# Side-chain replacements in a minibinder against the fumarate reductase iron-sulfur subunit

The target was the fumarate reductase iron-sulfur subunit.

Target sequence: MKVKVYRFEPTVEEAEHYDCFDIPVIFEEKWTVMNVLDYIQEHCDSSLSYYKHSACGHGICGRCTLMVDGIPSLACTHVIEKGDEIVLEPLKGRKKVKDLVTI

Starting binder sequence: MSEYEFRELFDIILNAPYMAYVYKNSEKKKEEYYNKIADYLSKFSSKEIKKVYEEADKVYEKEYGLDVEEFLKEYEKKKGIKFDFDFKKYINQ

This is the structural model for those sequences.
Amino acid sequence: MKVKVYRFEPTVEEAEHYDCFDIPVIFEEKWTVMNVLDYIQEHCDSSLSYYKHSACGHGICGRCTLMVDGIPSLACTHVIEKGDEIVLEPLKGRKKVKDLVTI
Amino acid sequence: MSEYEFRELFDIILNAPYMAYVYKNSEKKKEEYYNKIADYLSKFSSKEIKKVYEEADKVYEKEYGLDVEEFLKEYEKKKGIKFDFDFKKYINQ
């Protein structure tokens, strides 16, 4: 599966771009967007910044909110069920900090 | 209140407008979310909740020039959503 991820580094001149990763998503395993982000950080690019909710698992704190294919969603509960590609971006209307991290 | 509990409540307050945006198309999911918040808040005193809410106000004032309540009104207008959970009801007991 092709995963296109928004990147943002506020300390450089070209602060934003997109990176593409080829991720071995298995739909029967019900991978969440969070599982994809964990895989990218572990196996592809350890510099990727995103909110990792090891203590929240219940979708209450809202730190993992983002845009998935232009739709507002939660990384921790968004199950990837089909498709050849997804696009991950910061939630619209939040101030960008770094990559998928906003405030 | 523990440091962990403080941070979790702080995140809930800061991100509640964004959760209303996520659930904009499902009143059922919004209501379930509000019930989860209410259950979580029942563990704390009004004084504890007020302290955390004031910290959230400081962050929003620093980042946006608006307190939590003002930011919520702007966000509702921009995103065409409604956030109708009242945190201040729990502070003013």

All structures and binding outcomes described here were predicted by computation, and none was measured.

## Trial 1

The first replacement was N to S at position 15, in binder helix 1. N15 packed against target G62 and hydrogen-bonded to target R94 and the C61 backbone. The predicted binding verdict was strongly unfavorable, and the starting design was kept. No reliable pose emerged, but serine was probably too short to bridge the same partners.

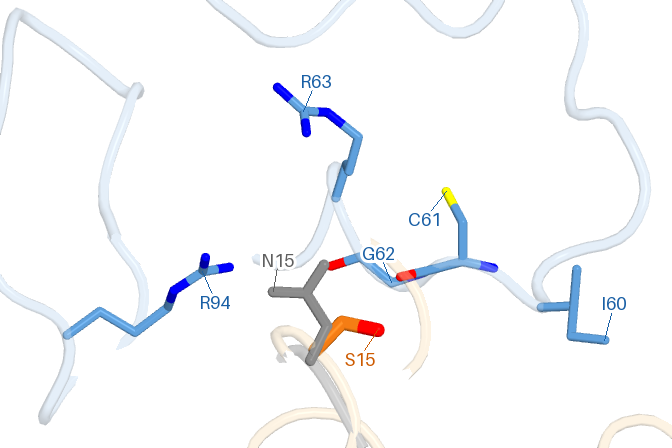
N to S at position 15, overlaid on the earlier pose, with the old side chain gray, the new one orange and target residues including C61, G62 and R94 blue. The close-ups each come from a single predicted structure, whose polar contacts are dashed; a bond that most other predictions lack is treated as absent in the text.

## Trial 2

N to E at position 15 put a longer, acidic side chain in place of the amide linking target C61 and R94. This likely made a far looser binder than the best design so far, by prediction, and was discarded. Its contacts were uncertain. Although glutamate could attract arginine, it cannot donate a hydrogen bond as asparagine can, and its charge may have been costly to bury.

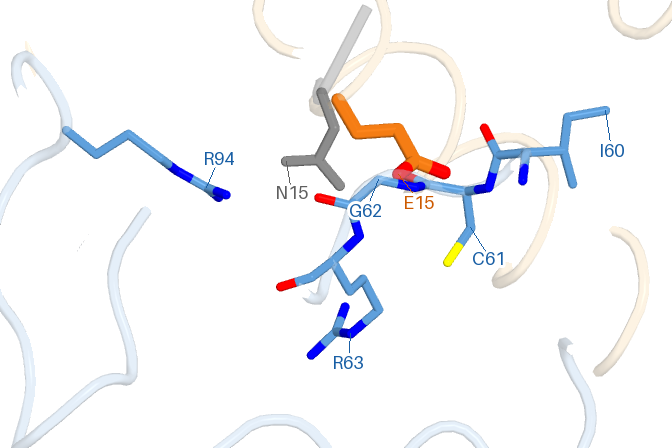
N to E at position 15, overlaid on the earlier pose near target C61, G62 and R94.

## Trial 3

This trial combined N to D at position 15, M to I at position 19 and Y to W at position 40. Binder N15 bonded to target C61 and R94, M19 lay against target G62 and L74, and Y40 grazed target I60. Against the best design so far, the variant ranked far lower for predicted binding and was dropped. Without a dependable pose, loss of the amide was only one plausible cause.

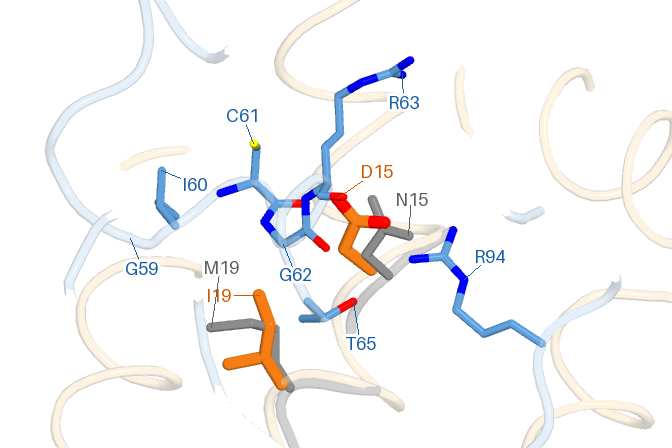
N to D at position 15 and M to I at position 19, overlaid on the earlier pose near target C61, G62 and R94.

## Trial 4

M to I at position 19 was paired with Y to R at position 64. Binder M19 touched target G62 and L74, while Y64, in helix 3, packed against target K95 and I103 and hydrogen-bonded to their backbones. In the model, the pair seemed to disfavor complex formation and was not kept. The binding geometry was unresolved. Branched isoleucine may have fitted poorly, or arginine may have been repelled by target K95.

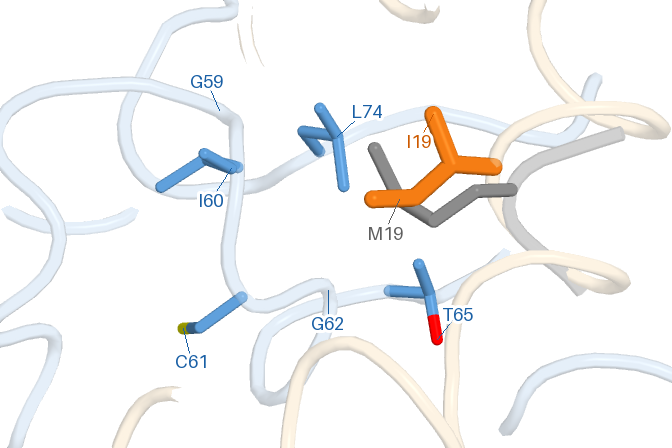
M to I at position 19, with target I60, G62 and L74.

## Trial 5

V to Y at position 22 altered a helix 1 residue that nestled against target T65, P72 and S73. The variant was predicted to bind much less strongly, so valine stayed. It could not be placed on the target with confidence, and a reasonable inference was that the aromatic ring needed more room than this site offered.

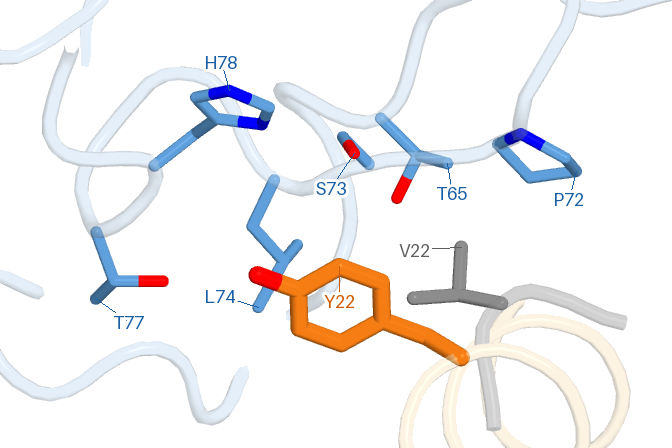
V to Y at position 22, with target T65, P72, S73 and L74.

## Trial 6

V to L at position 22 added just one carbon to the side chain facing target T65, P72 and S73. Bearing this replacement, the binder was expected to hold the target far less strongly and was set aside. No trustworthy contacts were obtained. Since both residues are hydrophobic, size and shape probably made the difference.

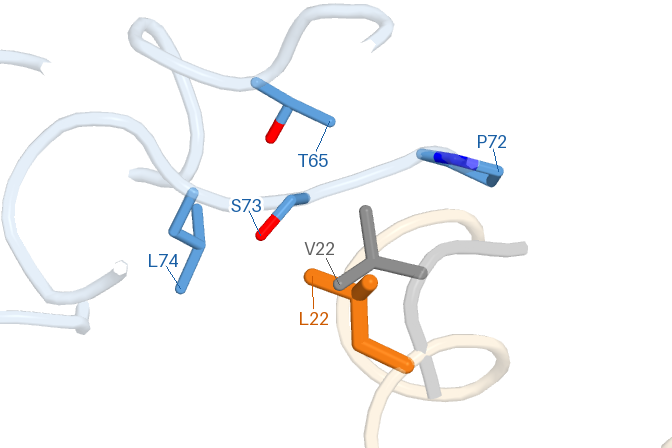
V to L at position 22, with target T65, P72, S73 and L74.

## Trial 7

V to F at position 22 came with Y to I at position 33. Binder V22 met target T65, P72 and S73, and Y33, in helix 2, rested on target I60. For this pair, the computed verdict on binding was unfavorable, and neither was retained. Crowding at position 22 was again plausible, although the uncertain pose left each replacement's share unknown.

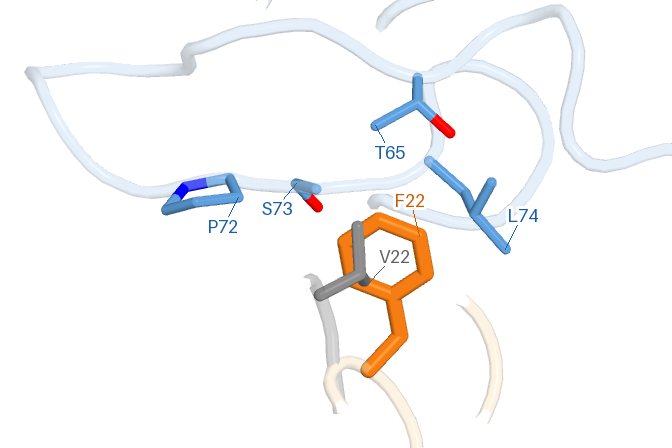
V to F at position 22, with target T65, P72, S73 and L74.

## Trial 8

The replacements were I to P at position 12, Y to F at position 21 and Y to E at position 33. Binder I12 and Y33 both touched target I60, while Y21 lay against target P72 and L91. Together they made a far looser binder in the prediction, with no reliable pose, and were discarded. Proline may have distorted helix 1, and glutamate would be a poor partner for the nonpolar target I60.

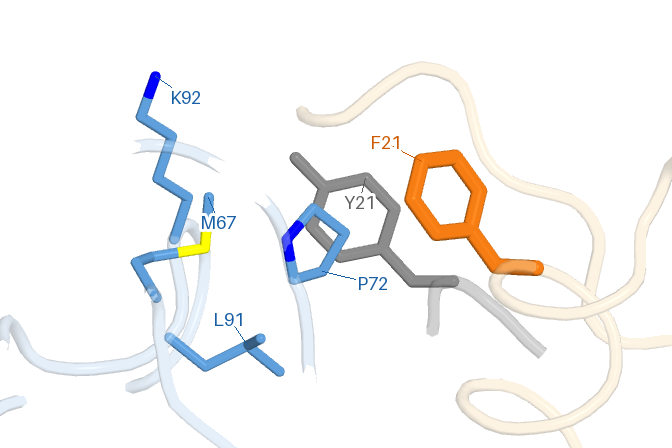
Y to F at position 21, overlaid on the earlier pose near target M67, P72 and L91.

## Trial 9

Helix 1 received E to S at position 8, I to V at position 12 and Y to E at position 18. Binder E8 brushed target C56 and I60, I12 packed against target I60, and Y18 against target L91 and R94. Compared with the best design so far, the variant ranked much lower for modelled binding and was dropped. Its contacts could not be established, so the cause remained open.

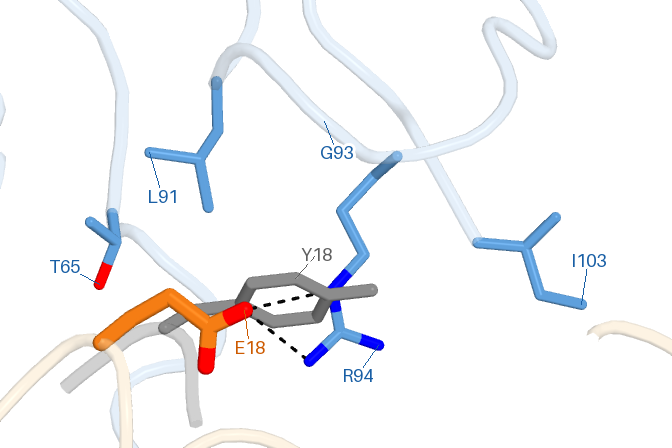
Y to E at position 18, with target T65, L91 and R94.

## Trial 10

V to Y at position 22 was combined with K to E at position 51. Binder V22 contacted target T65, P72 and S73, whereas K51, in helix 3, had no consistent target partner. The pair was predicted to strongly disfavor complex formation and was rejected. No clear pose resulted, but the tyrosine alone had done similar damage in trial 5 and probably sufficed here.

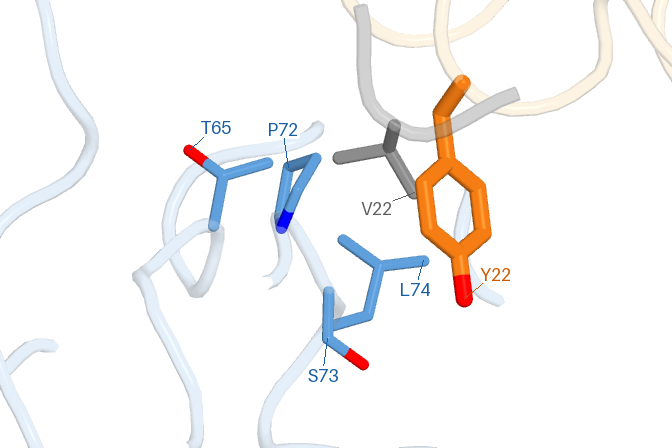
V to Y at position 22, overlaid on the earlier pose near target T65, P72 and S73.

## Trial 11

This trial joined Y to W at position 4, V to T at position 22 and Y to E at position 64. Both binder tyrosines combined packing with hydrogen bonds to the target backbone, Y4 at A55 and Y64 at K95 and I103. Binder V22 sat against target T65, P72 and S73. The variant was computed to bind much less strongly and was not kept. Its pose was doubtful, though losing the tyrosine hydroxyls or making position 22 polar could have contributed.

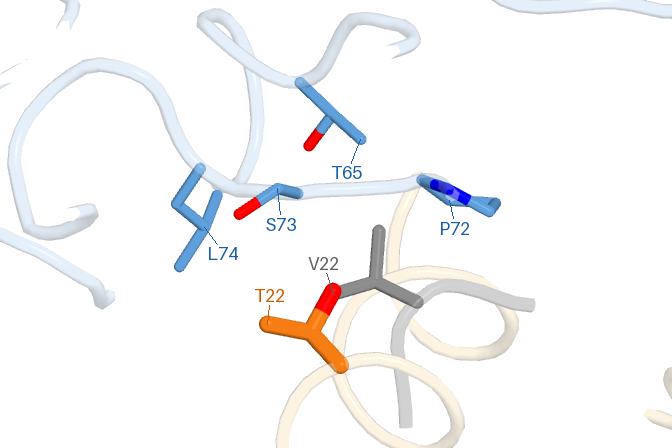
V to T at position 22, with target T65, P72, S73 and L74.

## Trial 12

Y to A at position 18 removed a helix 1 ring that lay against target L91 and R94. With this replacement, the binder was predicted to bind the target more strongly, and it became the best design so far. Binder A18 packed against target T65 and R94. Its methyl group may have let the helix settle more comfortably than the bulky ring had. Glutamate here, in trial 9, had also removed the ring, but brought a charge and came with other changes.

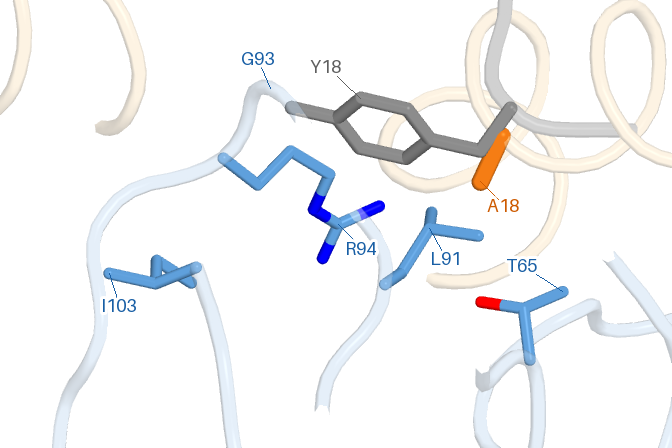
Y to A at position 18, with target T65, L91 and R94.

## Trial 13

In the design carrying A18, helix 2 received Y to L at position 33 and I to V at position 37. Binder Y33 packed against target I60 and hydrogen-bonded to its backbone, while I37 only skimmed that residue. The predicted binding verdict was favorable, and both replacements were carried forward.

Binder L33 kept the packing without the hydrogen bond, V37 made no lasting target contact, and binder K36 came to rest on target I60. A better nonpolar fit around that isoleucine may have outweighed the lost bond, though neither replacement was tested alone. Isoleucine at position 33, in trial 7, had been confounded by the change at position 22.

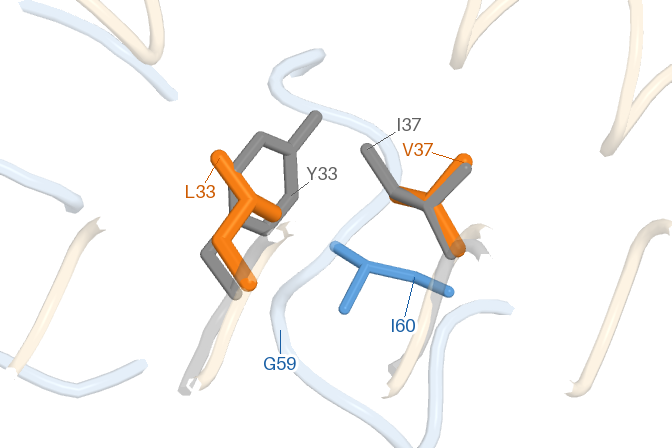
Y to L at position 33 and I to V at position 37, with target G59 and I60.

## Trial 14

The replacements were R to E at position 7, N to Y at position 15 and K to F at position 79. Binder R7 sat near the like-charged target R63, N15 contacted target C61, G62 and R94, and K79, in helix 4, touched target K92. By prediction, the set likely made a tighter binder than the best design so far, and all three were kept.

Binder E7 had no steady partner, and F79 covered target K92 and G93. Binder Y15 packed against target G62, R63 and R94 and hydrogen-bonded to the T102 backbone. Target R94 also gained hydrogen bonds with the binder's L14 backbone and with Y60, which packed against it too. Unlike serine or the acidic residues, tyrosine may have repaid the loss of the amide with a broad contact surface. Relief of repulsion or the added phenylalanine packing could equally have helped.

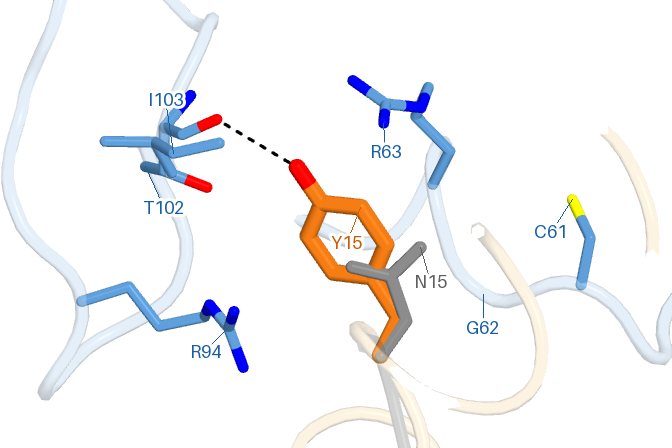
N to Y at position 15, with target G62, R63, R94 and T102.

## Trial 15

D to W at position 11 accompanied V to L at position 22. Binder D11 formed a salt bridge with target R63, and V22 touched target T65, P72 and S73. Benchmarked against the best design so far, the variant ranked lower for predicted binding and was dropped.

Binder W11 packed against target Y51, R63 and I103, while L22 left target T65 and P72 to lie against S73 and L74. Binder E7 took up a salt bridge with target R63, and Y15 added hydrogen bonds to target T102 and the I103 backbone. These gains apparently did not offset the loss of the aspartate, the valine's fit, or both.

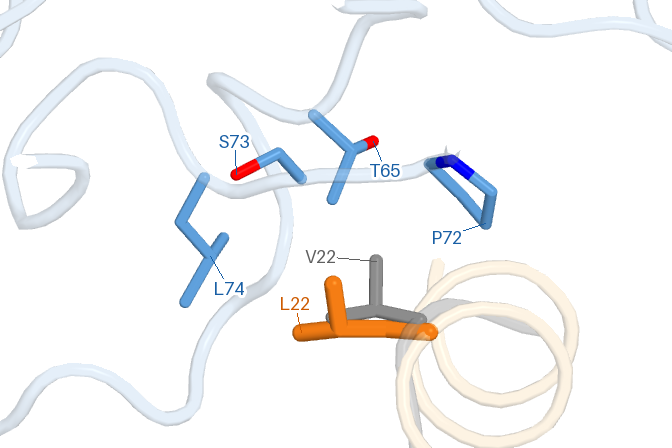
V to L at position 22, with target T65, P72, S73 and L74.

## Trial 16

M to W at position 19 was paired with F to L at position 71. Binder M19 lay across target I60, G62 and L74, while F71, in helix 4, made glancing contact with target G93 and R94. Relative to the best design so far, the pair seemed to greatly disfavor the modelled complex and was discarded.

Binder W19 touched only target G62, L71 had no persistent target contact, and binder Y60 lost its packing against target R94. The rigid indole probably could not follow the surface as flexible methionine had, although the smaller residue at position 71 may also have mattered.

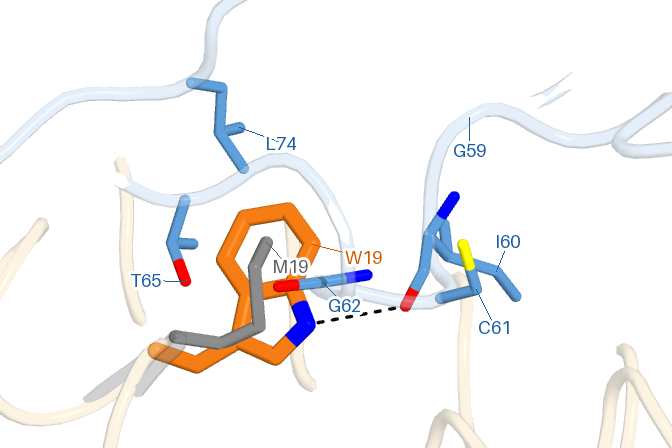
M to W at position 19, with target I60, G62 and L74.

## The final design and the target's preferences

The best design overall came from trial 14 and ranked far above the start for predicted binding. It differed from the start in carrying E7, Y15, A18, L33, V37 and F79.

Final binder sequence: MSEYEFEELFDIILYAPAMAYVYKNSEKKKEELYNKVADYLSKFSSKEIKKVYEEADKVYEKEYGLDVEEFLKEYEKKFGIKFDFDFKKYINQ

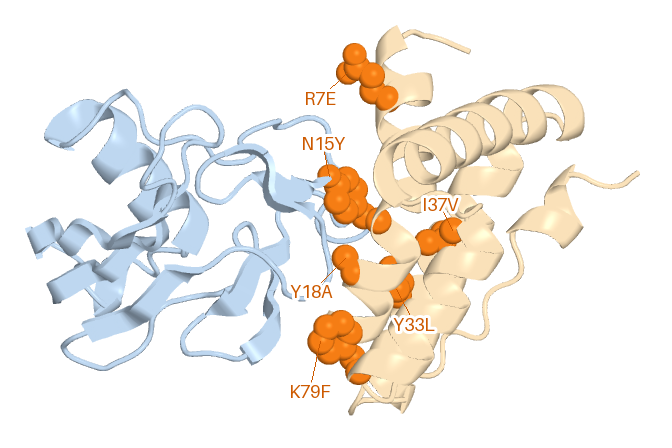
The final complex, with the target pale blue, the binder pale orange and the side chains that differ from the start as orange spheres.

The predictions favored a binder whose first helix matched side-chain size closely to the target surface. That meant alanine at position 18 against target T65, compact valine at 22 against target T65, P72 and S73, and flexible methionine at 19 across target I60, G62 and L74. Position 15 suited asparagine or, alongside other replacements, a tyrosine reaching the target T102 backbone. Binder D11 complemented target R63, while binder I12, L33 and K36 packed around target I60.

Aromatic residues carried much of the remaining predicted interface. Binder Y4, Y64 and Y75 hydrogen-bonded to the target backbone, Y60 engaged target R94, Y21 lay against target M67, P72 and L91, and F79 covered target K92 and G93. Binder V59 and E63 added packing against target I103, with E63 also pairing with target K95.

The predictions most clearly disfavored larger residues at binder position 22 and serine or glutamate at 15. Less directly, because the replacements came in groups, they argued against branched or bulky residues at 19, charged residues at 64 and proline within helix 1.